# Tuning a minibinder against a colicin D immunity domain protein

The target is a colicin D immunity protein domain-containing protein from Sporomusaceae, possibly just one domain of it. Its binding site is mostly helical and rich in acidic side chains, with aromatic and other nonpolar residues among them.

Target sequence: MTAAAEKLKAICLDFLNQKIDLFDYLEAFAETYAEVEDALNDEEYEVFDQISEDNGMAIFADAEYDADFALSEEELREQVAQHLAALG

Starting minibinder, 92 residues: SEEELTEEAKEILKEIEEVIDEFDEEMKKIGIKDHEEMAKKLKELVRDNVKKKTYRELKKEMKKILPEEYVKRVAPYYRRLSQLMRKLVKAQ

Backbone model:
């Protein structure tokens, strides 16, 4: 696993283990992903790109969002855990 | 083969174009002035590159078309397009 992926995985695990709250997680993940995205291999990229997309859906959505697209914090934790398991 | 689209890939392309049409309507609703140009570029990106680019390459080009300042207002369509693009590449 690349060093880039290790950094992102550590942030995700801190969120899953409730060491950081949702806001701190979203900020830390976005900042780190912008820095290390290009250093991920293709398998890692697909995992963390999907996590990045799920993170975007977990923001308290404008009332205009379709309810099928919105994720609660609990649903986000479930999605993050599933994607990380695909990584191995 | 790489020269032919599977029936699955053709159906996924149709879904992508439908999502882009919905996306275009949402962009118009929220007042994005160049919404037609963005929708056109997204359709061309997918149609012209379905056999030529990896998912990662397609995603990079899509990010150039979609301004980051609109991300939270287009996040559902952005995610849905990305999901369909991953399916399309794998359906080859």
């Amino acid at each position: 696993m690349t060093a880039a992926a290790e950094k992102l995985k550590a942030i995700c695990l801190d969120f899953l283990n409730q060491k950081i709250d949702l806001f701190d997680y979203l900020e830390a993940f976005a900042e780190t992903y912008a820095e290390v995205e290009d250093a991920l291999n293709d398998e890692e990229y697909e995992v963390f790109d999907q996590i990045s997309e799920d993170n975007g859906m977990a923001i308290f959505a404008d009332a205009e969002y379709d309810a099928d697209f919105a994720l609660s914090e609990e649903e986000l934790r479930e999605q993050v855990a599933q994607h990380l398991a695909a990584l191995g | 083969s790489e020269e032919e689209l599977t029936e699955e890939a053709k159906e996924i392309l149709k879904e992508i174009e439908e999502v882009i049409d919905e996306f275009d309507e949402e962009m118009k609703k929220i007042g994005i002035k160049d919404h037609e140009e963005m929708a056109k570029k997204l359709k061309e990106l997918v149609r012209d590159n379905v056999k030529k680019k990896t998912y990662r390459e397609l995603k990079k080009e899509m990010k150039k078309i979609l301004p980051e300042e609109y991300v939270k207002r287009v996040a559902p369509y952005y995610r849905r397009l990305s999901q369909l693009m991953r399916k399309l590449v794998k359906a080859q």

Every structure and every effect on binding described here comes from computation rather than experiment. Each candidate is made from, and compared with, the working design, meaning the best so far. Mutations are always in the binder, and target residues are marked as such.

## Glu26Lys/Lys63Glu/Ser82Asp

Q: What happens when two charges are reversed and another is added?

A: The result is a large predicted loss. In the starting design, Lys63 on helix 3 forms a salt bridge with target Glu37, Ser82 on helix 4 hydrogen-bonds to target Glu53, and Glu26 on helix 1 has no stable partner. The candidate cannot be placed reliably on the target. Its new acids may repel the acidic site, though no single mutation can be blamed.

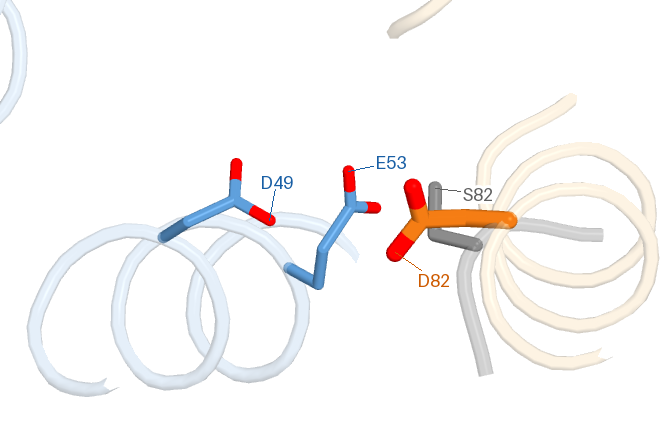
Ser82Asp, with the old side chain in gray, the new one in orange, and target Asp49 and Glu53 in blue. The close-ups each come from a single predicted structure, whose polar contacts are dashed; some don't hold up in repeat predictions, and the text doesn't count them.

## Arg56Glu

Q: Can an acid replace this helix 3 arginine?

A: Arg56Glu brings a large predicted loss. Arg56 pairs with target Asp42, lies against target Tyr45, and hydrogen-bonds to the backbone of target Glu37 and Leu40. Glutamate has the opposite charge and cannot donate those bonds, which probably explains why no dependable binding arrangement emerges.

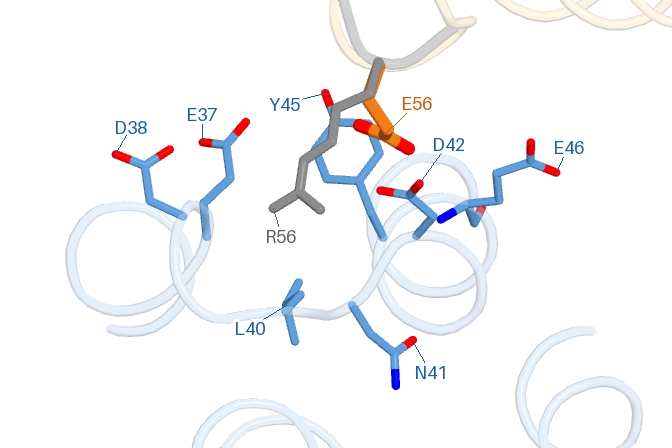
Arg56Glu laid onto the earlier pose, with target Glu37, Leu40, Asp42 and Tyr45.

## Arg86Met

Q: How does methionine compare with arginine at this helix 4 position?

A: Arg86Met gives a predicted gain and becomes the working design. Arginine's salt bridges to target Asp49 and Glu53 disappear, while methionine keeps the packing against target Gln50 and extends it to target Glu46.

Elsewhere, binder Tyr55 gains packing with target Glu46 and a hydrogen bond to target Gln50, and binder Lys72 settles against target Phe60. The binder's Lys63 salt bridge and Ser82 hydrogen bond are lost. An uncharged side chain here may let the whole interface seat better.

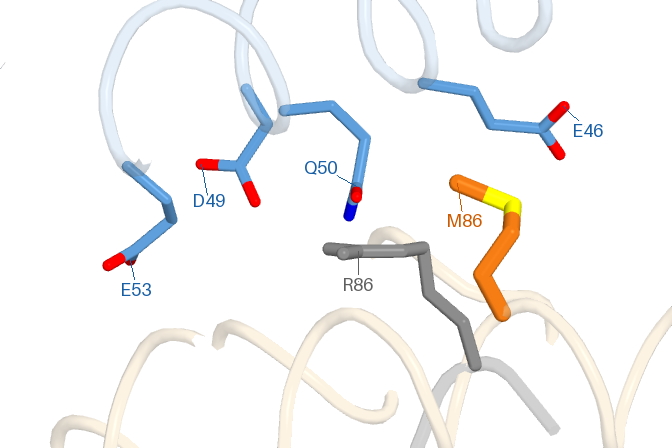
Arg86Met beside target Glu46, Asp49, Gln50 and Glu53.

## Tyr55Ala/Gln83Phe/Lys90Val

Q: What if three polar side chains become nonpolar?

A: A large predicted loss follows. Tyr55 on helix 3 normally nestles among target Tyr45, Glu46 and Asp49 and hydrogen-bonds to target Asp49 and Gln50. Lys90 pairs with target Glu46, while Gln83 only grazes target Gln50. The candidate has no trustworthy placement, plausibly for want of the ring and the salt bridge, but the effects cannot be separated.

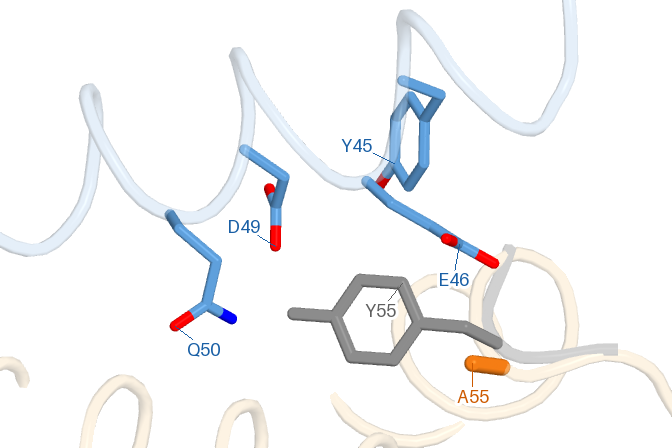
Tyr55Ala laid onto the earlier pose, with target Tyr45, Glu46, Asp49 and Gln50.

## Tyr55Trp/Lys72Asn/Met86Arg

Q: How does a larger ring fare alongside asparagine at 72 and arginine at 86?

A: Together they produce a predicted loss. Trp55 keeps the hydrogen bond to target Asp49 but lacks tyrosine's packing and its bond to target Gln50. Asn72 touches target Ile59 instead of Phe60, and Arg86 again bridges to target Asp49 and Glu53. Undoing Arg86Met probably contributes, and tryptophan may fit less well.

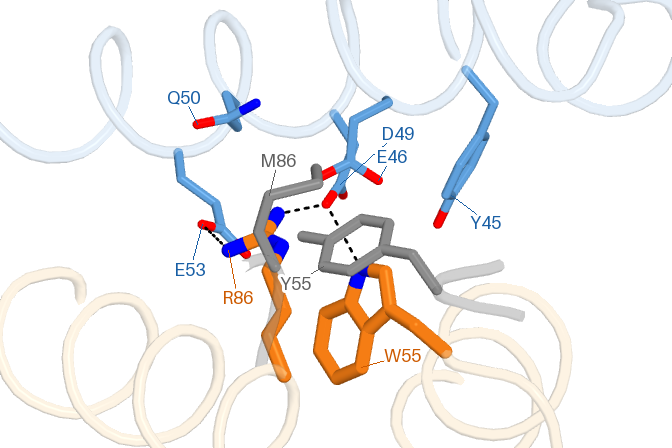
Tyr55Trp and Met86Arg with target Tyr45, Glu46, Asp49, Gln50 and Glu53.

## Lys72Arg

Q: Does it matter which basic residue sits at 72 on helix 4?

A: Lys72Arg leaves predicted binding essentially unchanged, so lysine stays. Both residues rest against target Phe60, suggesting that either long side chain can supply this contact.

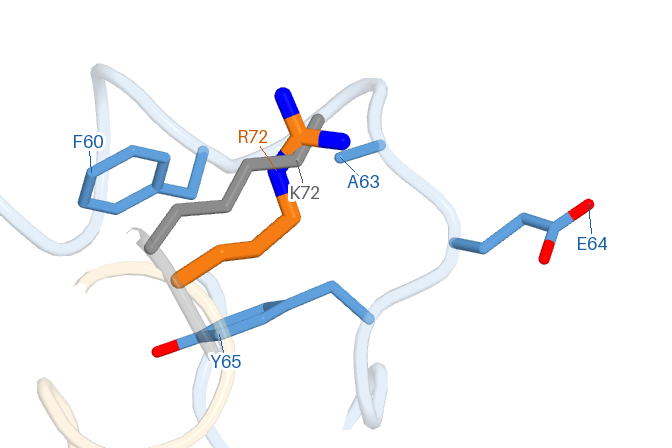
Lys72Arg near target Phe60, Ala63, Glu64 and Tyr65.

## Glu26Met/Lys72Phe/Tyr77Ile

Q: What do nonpolar replacements on helices 1 and 4 do?

A: This candidate shows a predicted loss. Met26 still lies against target Tyr65, without glutamate's hydrogen bond to it. Phe72 fails to keep lysine's contact with target Phe60, and binder Ala75 loses that ring too. Position 77 has no lasting contact before or after. Whichever mutation is responsible, placing one aromatic near another does not ensure that they pack.

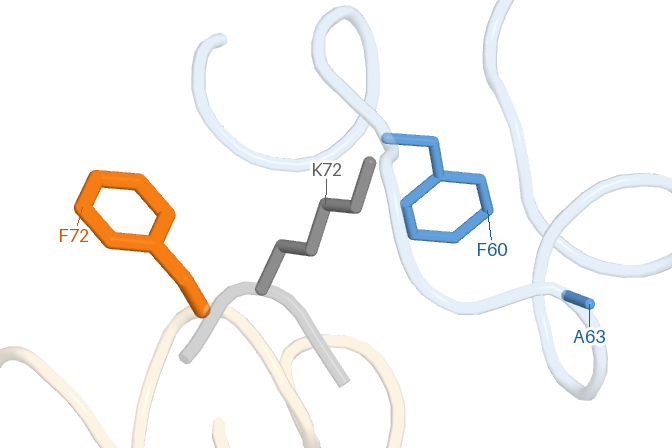
Lys72Phe with target Phe60 and Ala63.

## Lys63Arg/Arg80Lys/Met86Tyr

Q: What comes of swapping basic residues and putting a ring at 86?

A: Predicted binding holds about level, and the working design stays. Arg63 forms salt bridges with target Glu37 and Asp49, where lysine only brushed the surface. Position 80 goes from no stable contact to grazing target Phe69. Tyr86 covers target Glu46 and Gln50 as methionine does. The added salt bridges bring no net benefit in this combination.

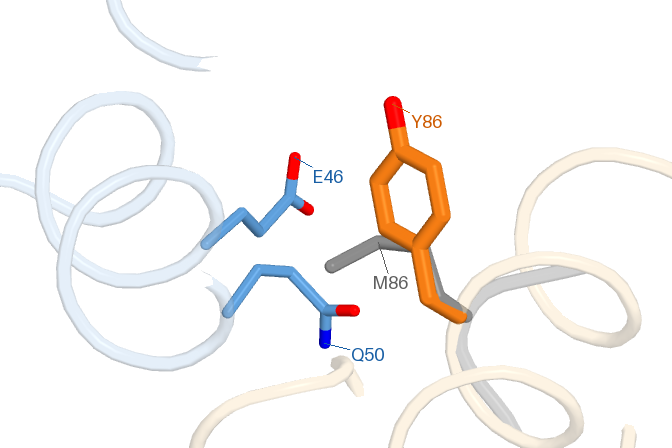
Met86Tyr beside target Glu46 and Gln50.

## Arg79Trp

Q: Can tryptophan take over from this helix 4 arginine?

A: Arg79Trp causes a large predicted loss. Arg79 lies along target Glu53, Asp54 and Met57 and forms a salt bridge with that aspartate. With tryptophan, the binder's position becomes uncertain. The spot seems to need arginine's charge, its slender shape, or both.

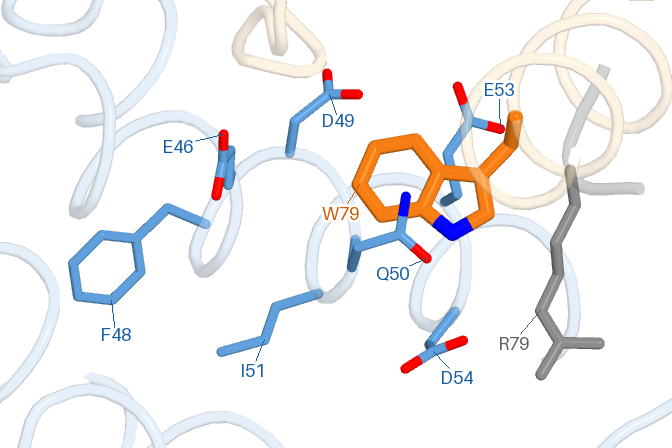
Arg79Trp laid onto the earlier pose, with target residues including Asp49, Gln50, Glu53 and Asp54.

## Tyr55Phe

Q: What happens when Tyr55 gives up only its hydroxyl?

A: The outcome is a predicted loss. Phe55 still meets target Tyr45 and Asp49, but the hydrogen bonds and the packing with target Glu46 vanish. New salt bridges from binder Lys60 and Lys63 to target Asp38 and Glu37, respectively, do not compensate. The hydroxyl appears to matter in its own right.

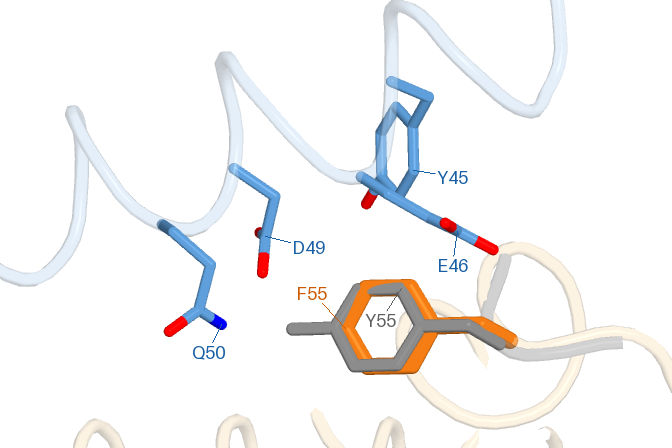
Tyr55Phe among target Tyr45, Glu46, Asp49 and Gln50.

## Glu26Val/Val74Ala/Arg80Asn

Q: How does the design respond to three shorter side chains?

A: It registers a predicted loss. Val26 and Ala74 both lose touch with target Tyr65, which Val74 only skimmed, and position 80 remains unengaged. Binder Tyr55 loses its bond to target Gln50, and binder Lys59 its packing with target Asp49, although binder Ser82 regains its bond to target Glu53. The cost may partly reflect these indirect shifts.

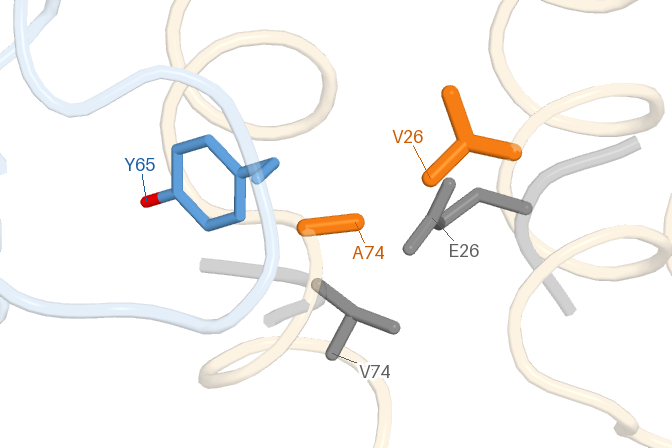
Glu26Val and Val74Ala with target Tyr65.

## Tyr55Val/Pro76Ile/Met86Arg

Q: What about branched side chains at 55 and 76, with arginine at 86?

A: The predicted loss is large. Val55 scarcely reaches target Glu46. Ile76 keeps proline's contacts with target Met57 and Phe69 but not Tyr65. Arg86 bridges to target Glu46, Asp49 and Glu53, while binder Lys90 loses its own bridge. Removing Tyr55 and undoing Arg86Met are both likely contributors, given the single mutations at those positions.

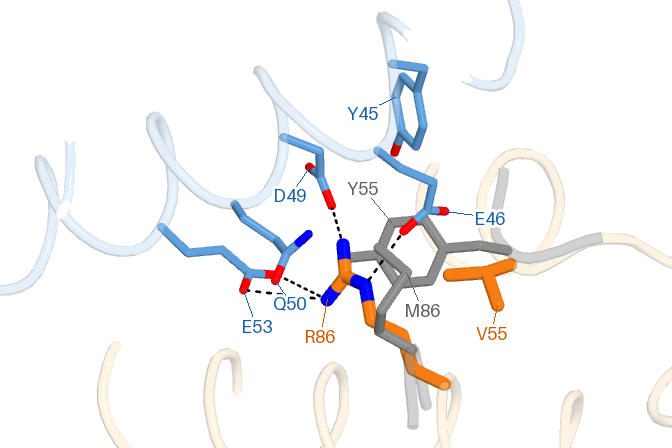
Met86Arg and Tyr55Val with target Tyr45, Glu46, Asp49, Gln50 and Glu53.

## Glu26Asp

Q: Does the length of the acid at 26 matter?

A: Glu26Asp is roughly neutral in the prediction and is not adopted. Aspartate gives up glutamate's hydrogen bond and packing with target Tyr65, while binder Val71 picks up target Phe60. The lost contact seems either dispensable or offset.

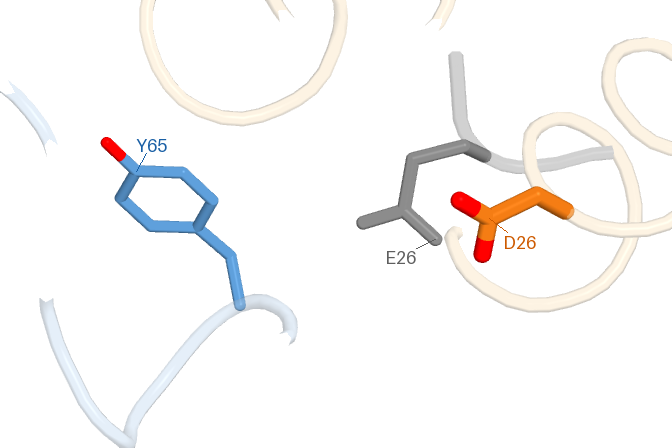
Glu26Asp with target Tyr65.

## Glu26Ala

Q: And if alanine takes the same position?

A: Here there is a predicted loss. Ala26 also leaves target Tyr65, while binder Lys59 loses packing with target Asp49 and binder Lys63 regains target Glu37. Since aspartate drops the tyrosine contact without penalty, that contact alone cannot explain the result. An acid at 26 may help indirectly, which fits the losses of the candidates carrying lysine, methionine or valine there.

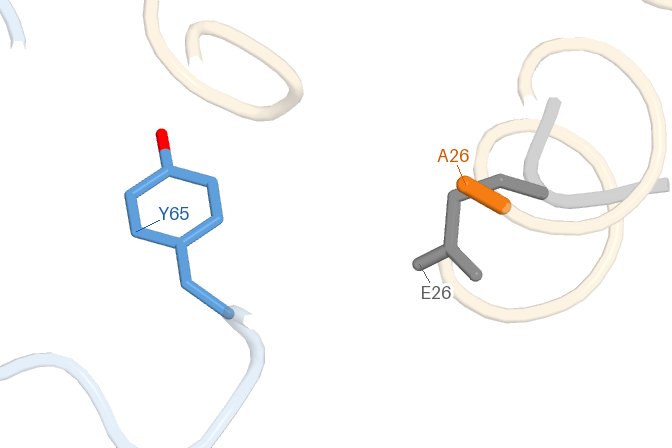
Glu26Ala with target Tyr65.

## Arg56Tyr

Q: Can an aromatic hydrogen-bond donor stand in for Arg56?

A: Arg56Tyr leads to a large predicted loss. In the working design, arginine bonds to the backbone of target Glu37, Leu40 and Asn41, besides engaging target Asp42 and Tyr45. Tyrosine yields no convincing complex. Together with Arg56Glu, this suggests a need for a positive group that donates hydrogen bonds in several directions.

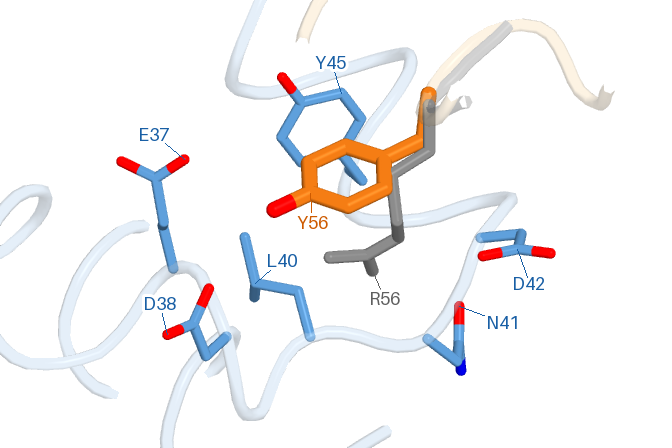
Arg56Tyr laid onto the earlier pose, with target Glu37, Leu40, Asn41, Asp42 and Tyr45.

## Glu26Asp/Tyr78Asp/Arg80Ile

Q: What happens when aspartate at 26 joins two helix 4 mutations?

A: The combination earns a predicted gain and becomes the working design. Asp26 again leaves target Tyr65, and Ile80, like the arginine before it, has no stable partner. Where Tyr78 only grazed target Glu53, Asp78 presses against it despite their like charges. Binder Val71 gains target Phe60, and binder Arg56 loses its bond to target Asn41.

These contacts do not explain the gain. Glu26Asp alone is neutral and also brings the Val71 contact, so the helix 4 mutations are probably involved, but neither is isolated.

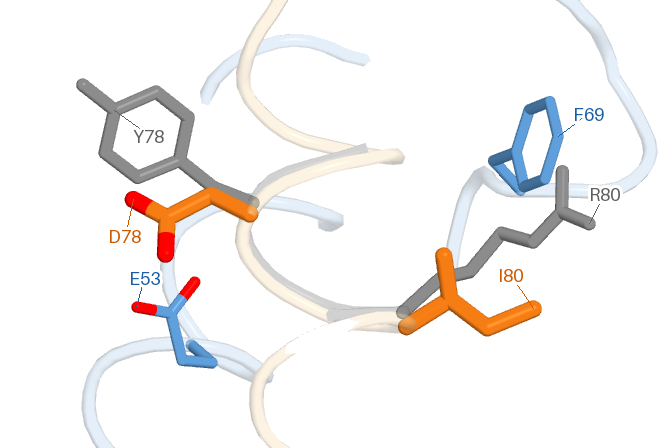
Tyr78Asp and Arg80Ile with target Glu53 and Phe69.

## Glu26Asp/Tyr78Asp/Arg80Ile/Arg86Met

The best design overall carries these four mutations. It shows a large predicted gain over the start, with a confidently modelled interface.

Final sequence: SEEELTEEAKEILKEIEEVIDEFDEDMKKIGIKDHEEMAKKLKELVRDNVKKKTYRELKKEMKKILPEEYVKRVAPYDRILSQLMMKLVKAQ

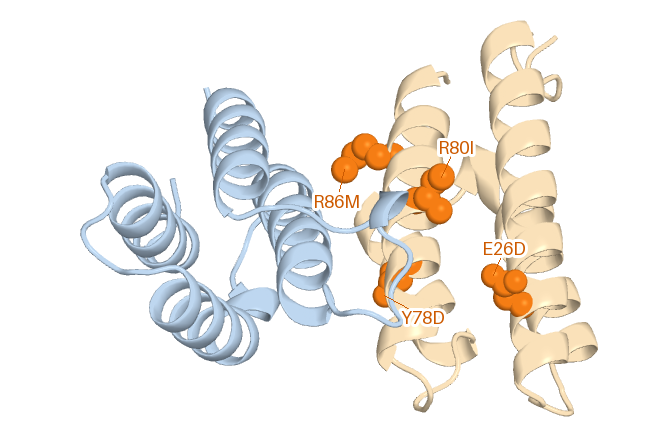
The final complex, with the target in pale blue, the binder in pale orange, and side chains that differ from the start as orange spheres.

## What this target wants from a binder

On binder helix 3, the predictions favor tyrosine at 55, for both its ring and its hydroxyl, and arginine at 56, to engage target Asp42 and the nearby backbone. Lys59 bridges to target Asp49 and Glu53, though it is never varied.

On helix 4, they favor arginine at 79 against target Asp54, and an uncharged packing residue such as methionine at 86. Val71, Lys72, Ala75 and Pro76 cover the patch formed by target Met57, Phe60, Tyr65 and Phe69, with arginine also acceptable at 72. Lys90 pairs with target Glu46. On helix 1, an acid seems preferred at 26 even without direct contact.

The predictions argue against replacing Tyr55, Arg56 or Arg79, and against returning arginine to 86. Although the site is acidic, extra salt bridges do not reliably improve modelled binding: positive charge appears to pay only where the side chain also fits.